The target is a JAB domain-containing protein from Bacteroidota.

Target sequence: MKLRNEEIGLFLEISDDLLRTIRESGLLHYPKEFGGILIGNYSTDKKIVNVIDTLLPTSYKSSKFSFERGSEGLKEQLETLFNGAPSLIYVGEWHTHPDAQPLPSGTDIMGLTGIAKHRDVNITSPILLIVGLTPASMELGFYVYFKDKIYRYETY

Starting binder: MKILDKILKELEKNGLGEDDLFELLVKLGEKYSKEDGDPDFEGMIKDSEKLEKDVKDILKEKGVSDKEAKKIYKLVLEYAKEEYKEEKQ

The structures and binding effects described here may be plausible, but all are computed rather than measured.

## Round 1

Is the F22Y/S33Y variant worth pursuing for binding?

Result: Yes, it is predicted to bind far better and becomes the baseline. In the binder's second helix, Y22 rests against target I109 as F22 did. In the following loop, S33 only grazed target G114, whereas Y33 packs against G114 and K117. The ring's added coverage may explain the gain, though neither substitution is tested alone.

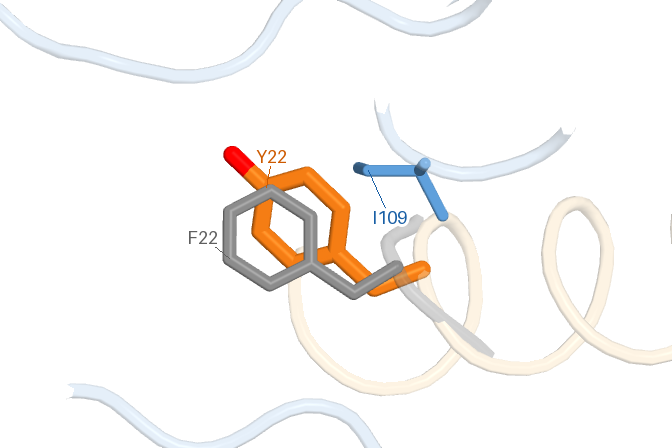
F22Y beside target I109, with the old side chain gray, the new one orange and target residues blue. The close-ups each come from a single predicted structure, whose polar contacts are dashed; the text goes by what most predictions agree on, which may be fewer bonds.

## Round 2

After G29N/P39L, how well does this binder bind?

Result: Probably far less well, so the baseline stays. Binder G29, in the second helix, skims target M110, T113 and G114, while loop residue P39 sits on target M110 and G111. The variant has no reliable modelled placement, perhaps because larger side chains crowd this close approach.

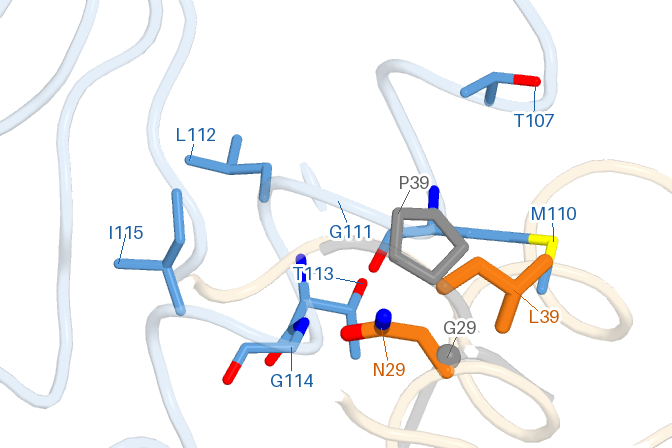
G29N/P39L overlaid on the earlier pose, near target T107 and M110 through I115.

## Round 3

How does E30P/G37A stack up against the baseline on binding?

Result: Far behind in the prediction, and it is dropped. Binder E30 packs against target T113 and hydrogen-bonds to Y145, while the binder's loop residue G37 brushes the target helix from M110 to H118. No convincing complex emerges. Proline could disrupt the second helix, and alanine could restrict the loop.

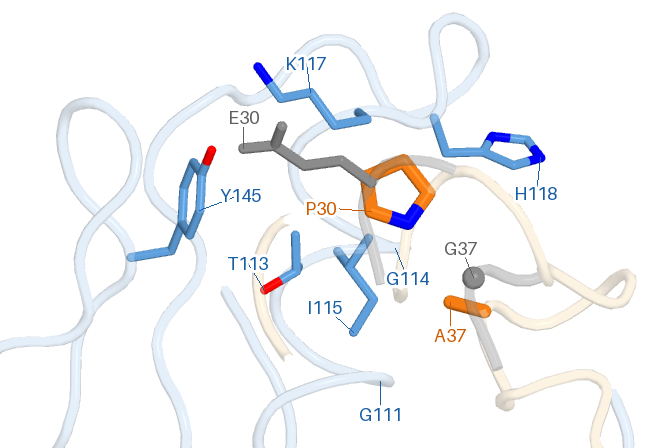
E30P/G37A with target residues including T113, G114, H118 and Y145.

## Round 4

Would P39L/K88E be expected to raise or lower binding?

Result: Lower it sharply, most likely, so neither is kept. Binder L39 retains proline's contacts with target M110 and G111 and adds T107, and binder D38 gains a salt bridge to target R119. Position 88, in the fifth helix, makes no lasting contact either way. These contacts do not explain the drop; proline's rigidity may matter to the loop.

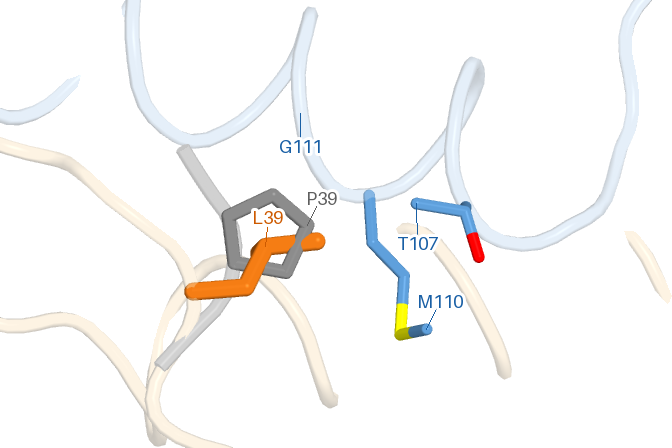
P39L beside target T107, M110 and G111.

## Round 5

Is L28H/E35Y worth pursuing for binding?

Result: No, predicted binding is much worse, and the baseline holds. Binder L28, in the second helix, lightly touches target M110, and loop residue E35 has a backbone hydrogen bond with target H118. The variant's placement is uncertain. Histidine may be too polar for its site, or tyrosine may displace the loop.

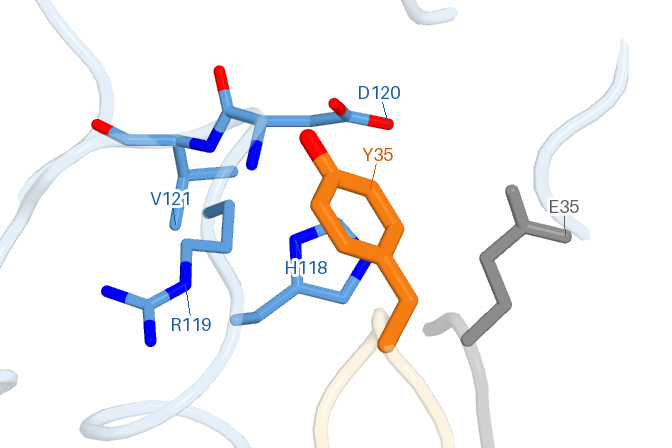
E35Y overlaid on the earlier pose, near target H118, R119, D120 and V121.

## Round 6

After G37W/E83Q, how well does this binder bind?

Result: Probably much less well, and both are discarded. Where glycine made glancing contact, binder W37 presses against target R69, G114, I115, H118 and V121. In the fifth helix, Q83 preserves the hydrogen bond to target T107, and binder E23 gains a salt bridge to target K149. The extra contact does not account for the loss, though tryptophan may strain a loop suited to glycine.

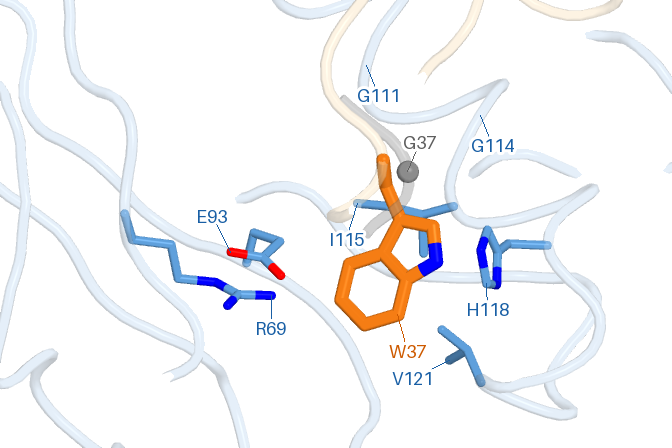
G37W among target residues including R69, G114, I115, H118 and V121.

## Round 7

How does P39V/Y79V compare with the baseline on binding?

Result: It is predicted to fall far behind and is set aside. Binder Y79, in the fifth helix, hydrogen-bonds to both the backbone and side chain of target T107, which valine's side chain cannot do. The proline resting on target M110 and G111 also goes. Either change could explain why no dependable pose is found.

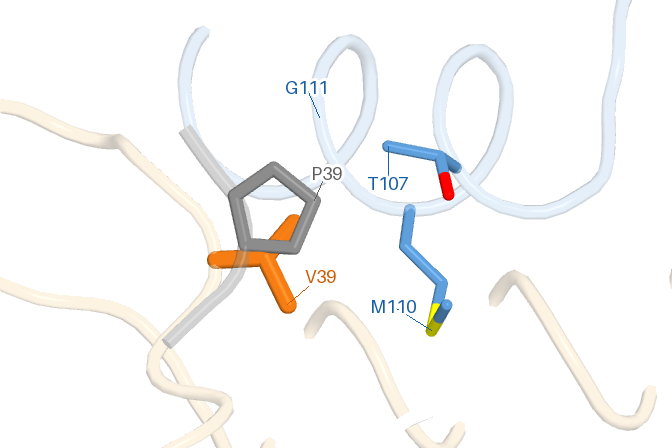
P39V beside target T107, M110 and G111.

## Round 8

Would V26I/G29L be expected to raise or lower binding?

Result: Lower it greatly, most likely, leaving the baseline unchanged. Binder V26 packs against target I150, one helical turn from G29. Both substitutions add bulk, and the variant cannot be placed with confidence. As in round 2, a side chain at 29 may collide with the target helix.

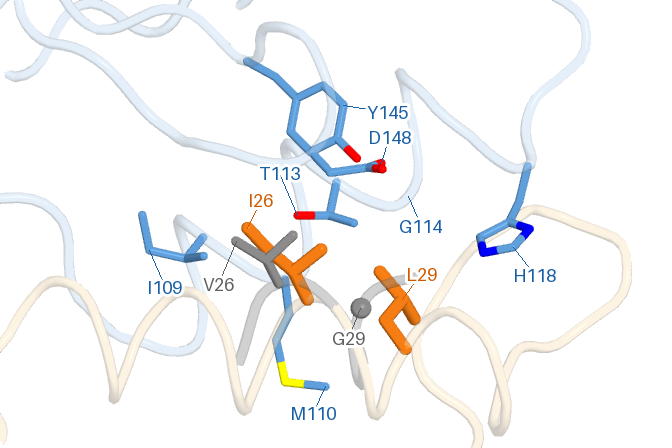
V26I/G29L with target residues including I109, M110, T113 and G114.

## Round 9

Is Y33L/F41M worth pursuing for binding?

Result: No, it is predicted to bind worse and is not kept. Binder L33 still meets target G114 but loses K117. In the third helix, M41 keeps target M110 but loses T107. Binder Y79 and E83 each trade a hydrogen bond to T107 for simple packing. The two aromatic rings may fill this surface better than their replacements.

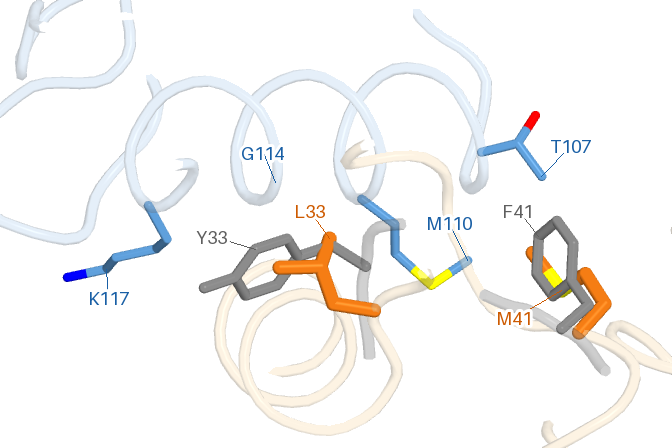
Y33L/F41M with target T107, M110, G114 and K117.

## Round 10

After G29R/E35P, how well does this binder bind?

Result: Probably far less well, so the baseline remains. No trustworthy pose is obtained. Arginine puts a long, charged side chain where binder G29 nearly meets target M110, T113 and G114. Proline constrains the loop backbone where binder E35 hydrogen-bonds to target H118. Either could upset the fit.

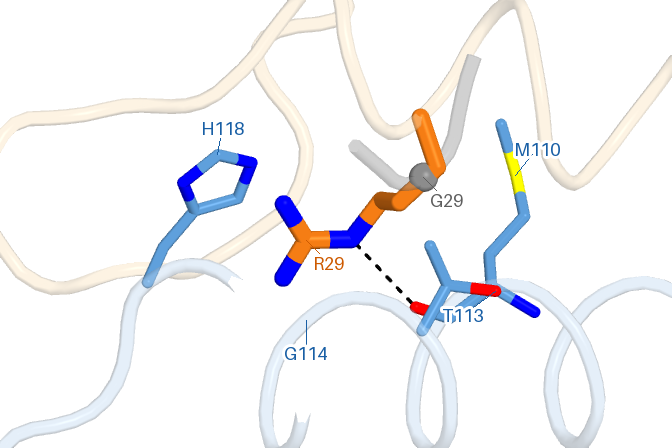
G29R beside target M110, T113, G114 and H118.

## Round 11

How does G29W/Y33M stack up against the baseline on binding?

Result: Far behind, by prediction, and neither carries forward. Methionine replaces the binder ring lying on target G114 and K117, while tryptophan brings the largest side chain to position 29. The binding geometry is again unresolved, consistent with a lack of room at 29.

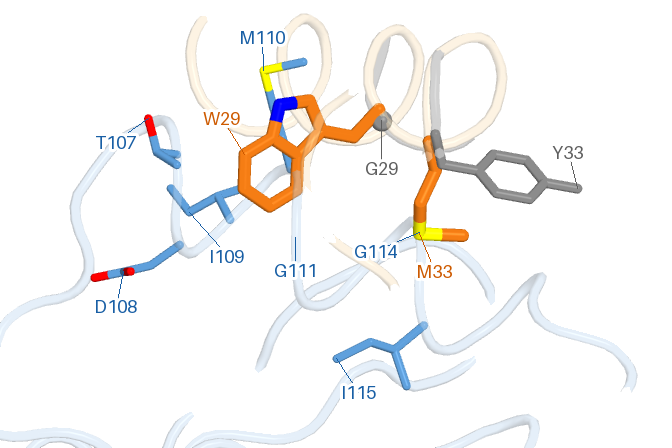
G29W/Y33M overlaid on the earlier pose, near target residues including M110, G111, G114 and I115.

## Round 12

Would Y22Q/D38S be expected to raise or lower binding?

Result: Raise it, most likely, and this becomes the baseline. Binder Q22 still packs against target I109, so a ring seems unnecessary there. In the loop, S38 removes a negative charge near target E68, plausibly easing repulsion, though the credit cannot be divided. Binder P39 gains contact with target T107, while binder V26 loses target I150 and binder E30 loses its bond to target Y145.

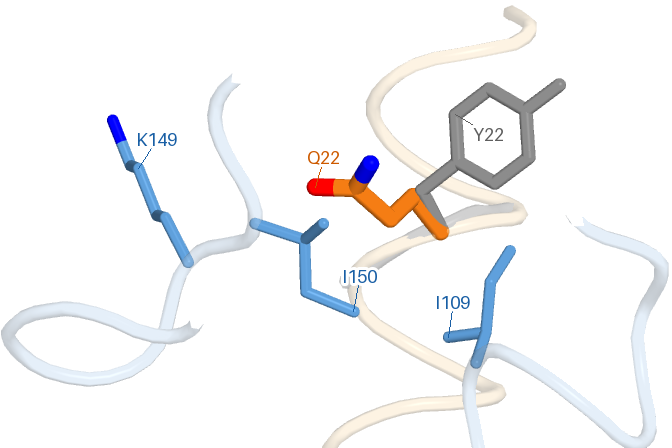
Y22Q beside target I109, K149 and I150.

## Round 13

Is L25A/Y79F worth pursuing for binding?

Result: No, it is expected to bind much worse and is dropped. In the second helix, binder L25 covers target I109 and M110, but A25 reaches only I109. Lacking a hydroxyl, F79 loses both hydrogen bonds to target T107, and binder P39 also slips off T107. Lost hydrophobic and polar contacts may both contribute.

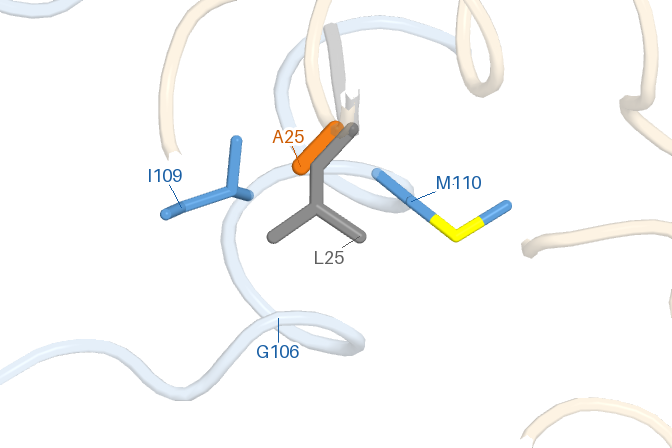
L25A beside target G106, I109 and M110.

## Round 14

After L28A/Y33D, how well does this binder bind?

Result: Probably far less well, and the baseline stands. Binder Y33 now rests on target H118, and aspartate replaces its broad ring with a short, charged group. Alanine shortens binder L28, which grazes target M110. Reduced packing may be why no credible complex emerges.

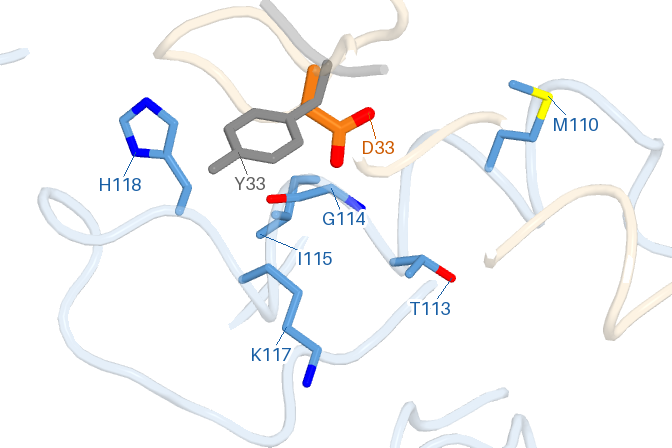
Y33D overlaid on the earlier pose, near target residues including G114, K117 and H118.

## Round 15

How does L25R/E35K compare with the baseline on binding?

Result: It trails far behind in the prediction, so both are discarded. Binder E35 now lies near target D120, so lysine might relieve a repulsion. Arginine at 25, however, brings charge to the hydrophobic patch of target I109 and M110, which may outweigh any benefit. The pose is too uncertain to tell.

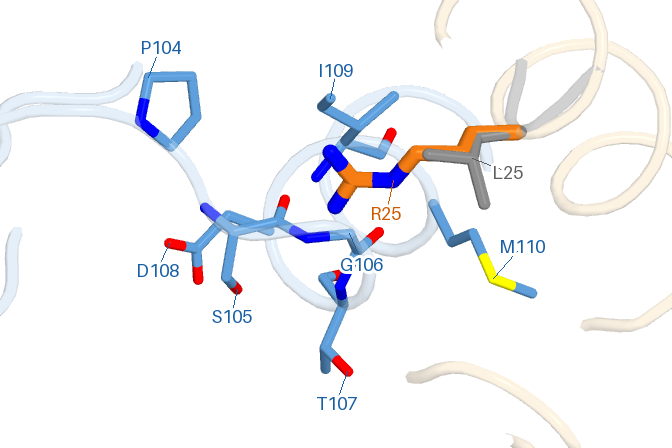
L25R overlaid on the earlier pose, near target P104 through M110.

## Round 16

Would G29L/K34G be expected to raise or lower binding?

Result: Lower it steeply, most likely, and neither is adopted. Glycine removes the side chain with which the binder's loop residue K34 forms a salt bridge to target E68. Leucine again adds bulk at 29, and like every variant altering that position, this one lacks a reliable placement.

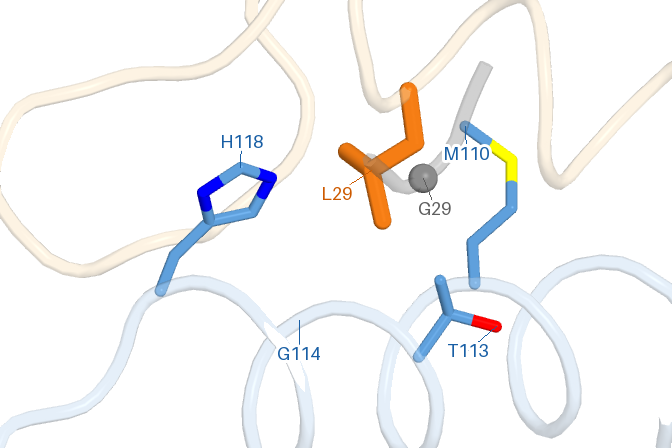
G29L beside target M110, T113, G114 and H118.

## Round 17

Is L28I/D36G worth pursuing for binding?

Result: Yes, it is predicted to bind better and becomes the baseline. Binder I28 packs against target M110, which leucine only brushed. G36 removes another loop charge near target E68 and lightly touches R69 and S71. Binder E30 gains a salt bridge to target K117, and binder Y79 gains contact with M110 as binder M44 loses it. Closer packing and reduced repulsion could both help.

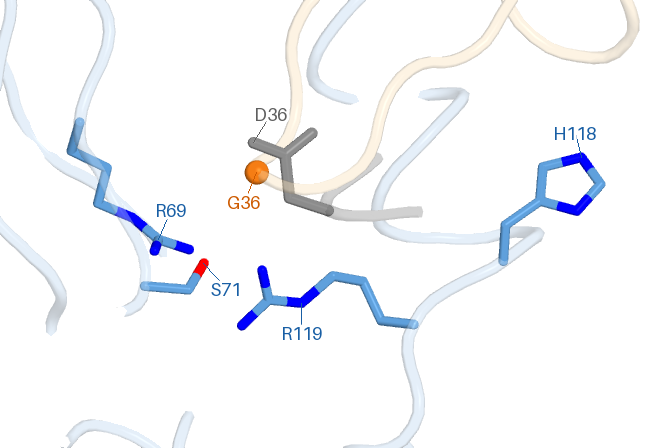
D36G beside target R69, S71, H118 and R119.

## Round 18

After V26T/E83L, how well does this binder bind?

Result: Probably much less well, so neither is kept. Binder V26 packs against target T113 and D148, but T26 retains only T113. L83 cannot hydrogen-bond to target T107, and binder Y79 exchanges its bonds to T107 for one to the backbone of target G106. The salt bridge from binder E30 to target K117 also disappears. Disruption of this polar network may explain the decline.

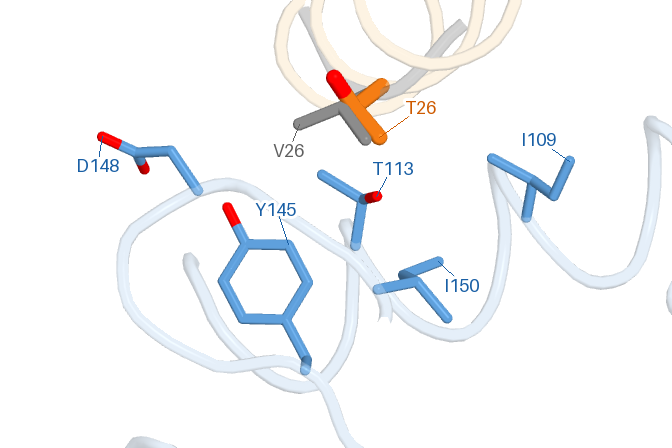
V26T with target I109, T113, Y145, D148 and I150.

## The final design

The best design comes from round 17 and carries F22Q/L28I/S33Y/D36G/D38S relative to the start. It is predicted to bind far better than the starting binder, with a confidently modelled interface.

Final binder: MKILDKILKELEKNGLGEDDLQELLVKIGEKYYKEGGSPDFEGMIKDSEKLEKDVKDILKEKGVSDKEAKKIYKLVLEYAKEEYKEEKQ

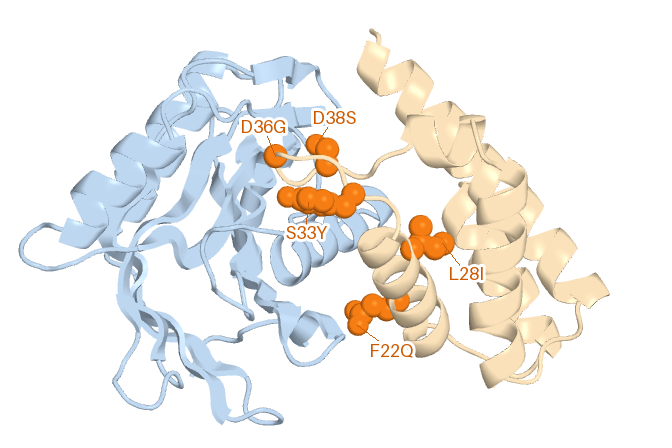
The final complex, with the target pale blue, the binder pale orange and side chains that differ from the start as orange spheres.

## What does this target want from a binder?

The predictions favor close coverage of the target helix from G106 to H118, although paired substitutions leave each position's role an inference. Hydrophobic binder residues L25, I28, P39 and F41 surround target M110, and binder V26 meets target T113 and D148. An aromatic ring at 33 suits target G114 and H118.

Polar contacts border this patch. Binder Y79 and E83 hydrogen-bond to target T107, and binder Q22 to the backbone of target I150. Binder E30 and K34 pair with the opposite charges of target K117 and E68. Small, uncharged residues are favored at binder positions 36 and 38.

The predictions argue against replacing the binder's glycines at 29 and 37 or its proline at 39, putting proline in its second helix, shrinking or charging 25 and 33, and removing the groups that hydrogen-bond to target T107.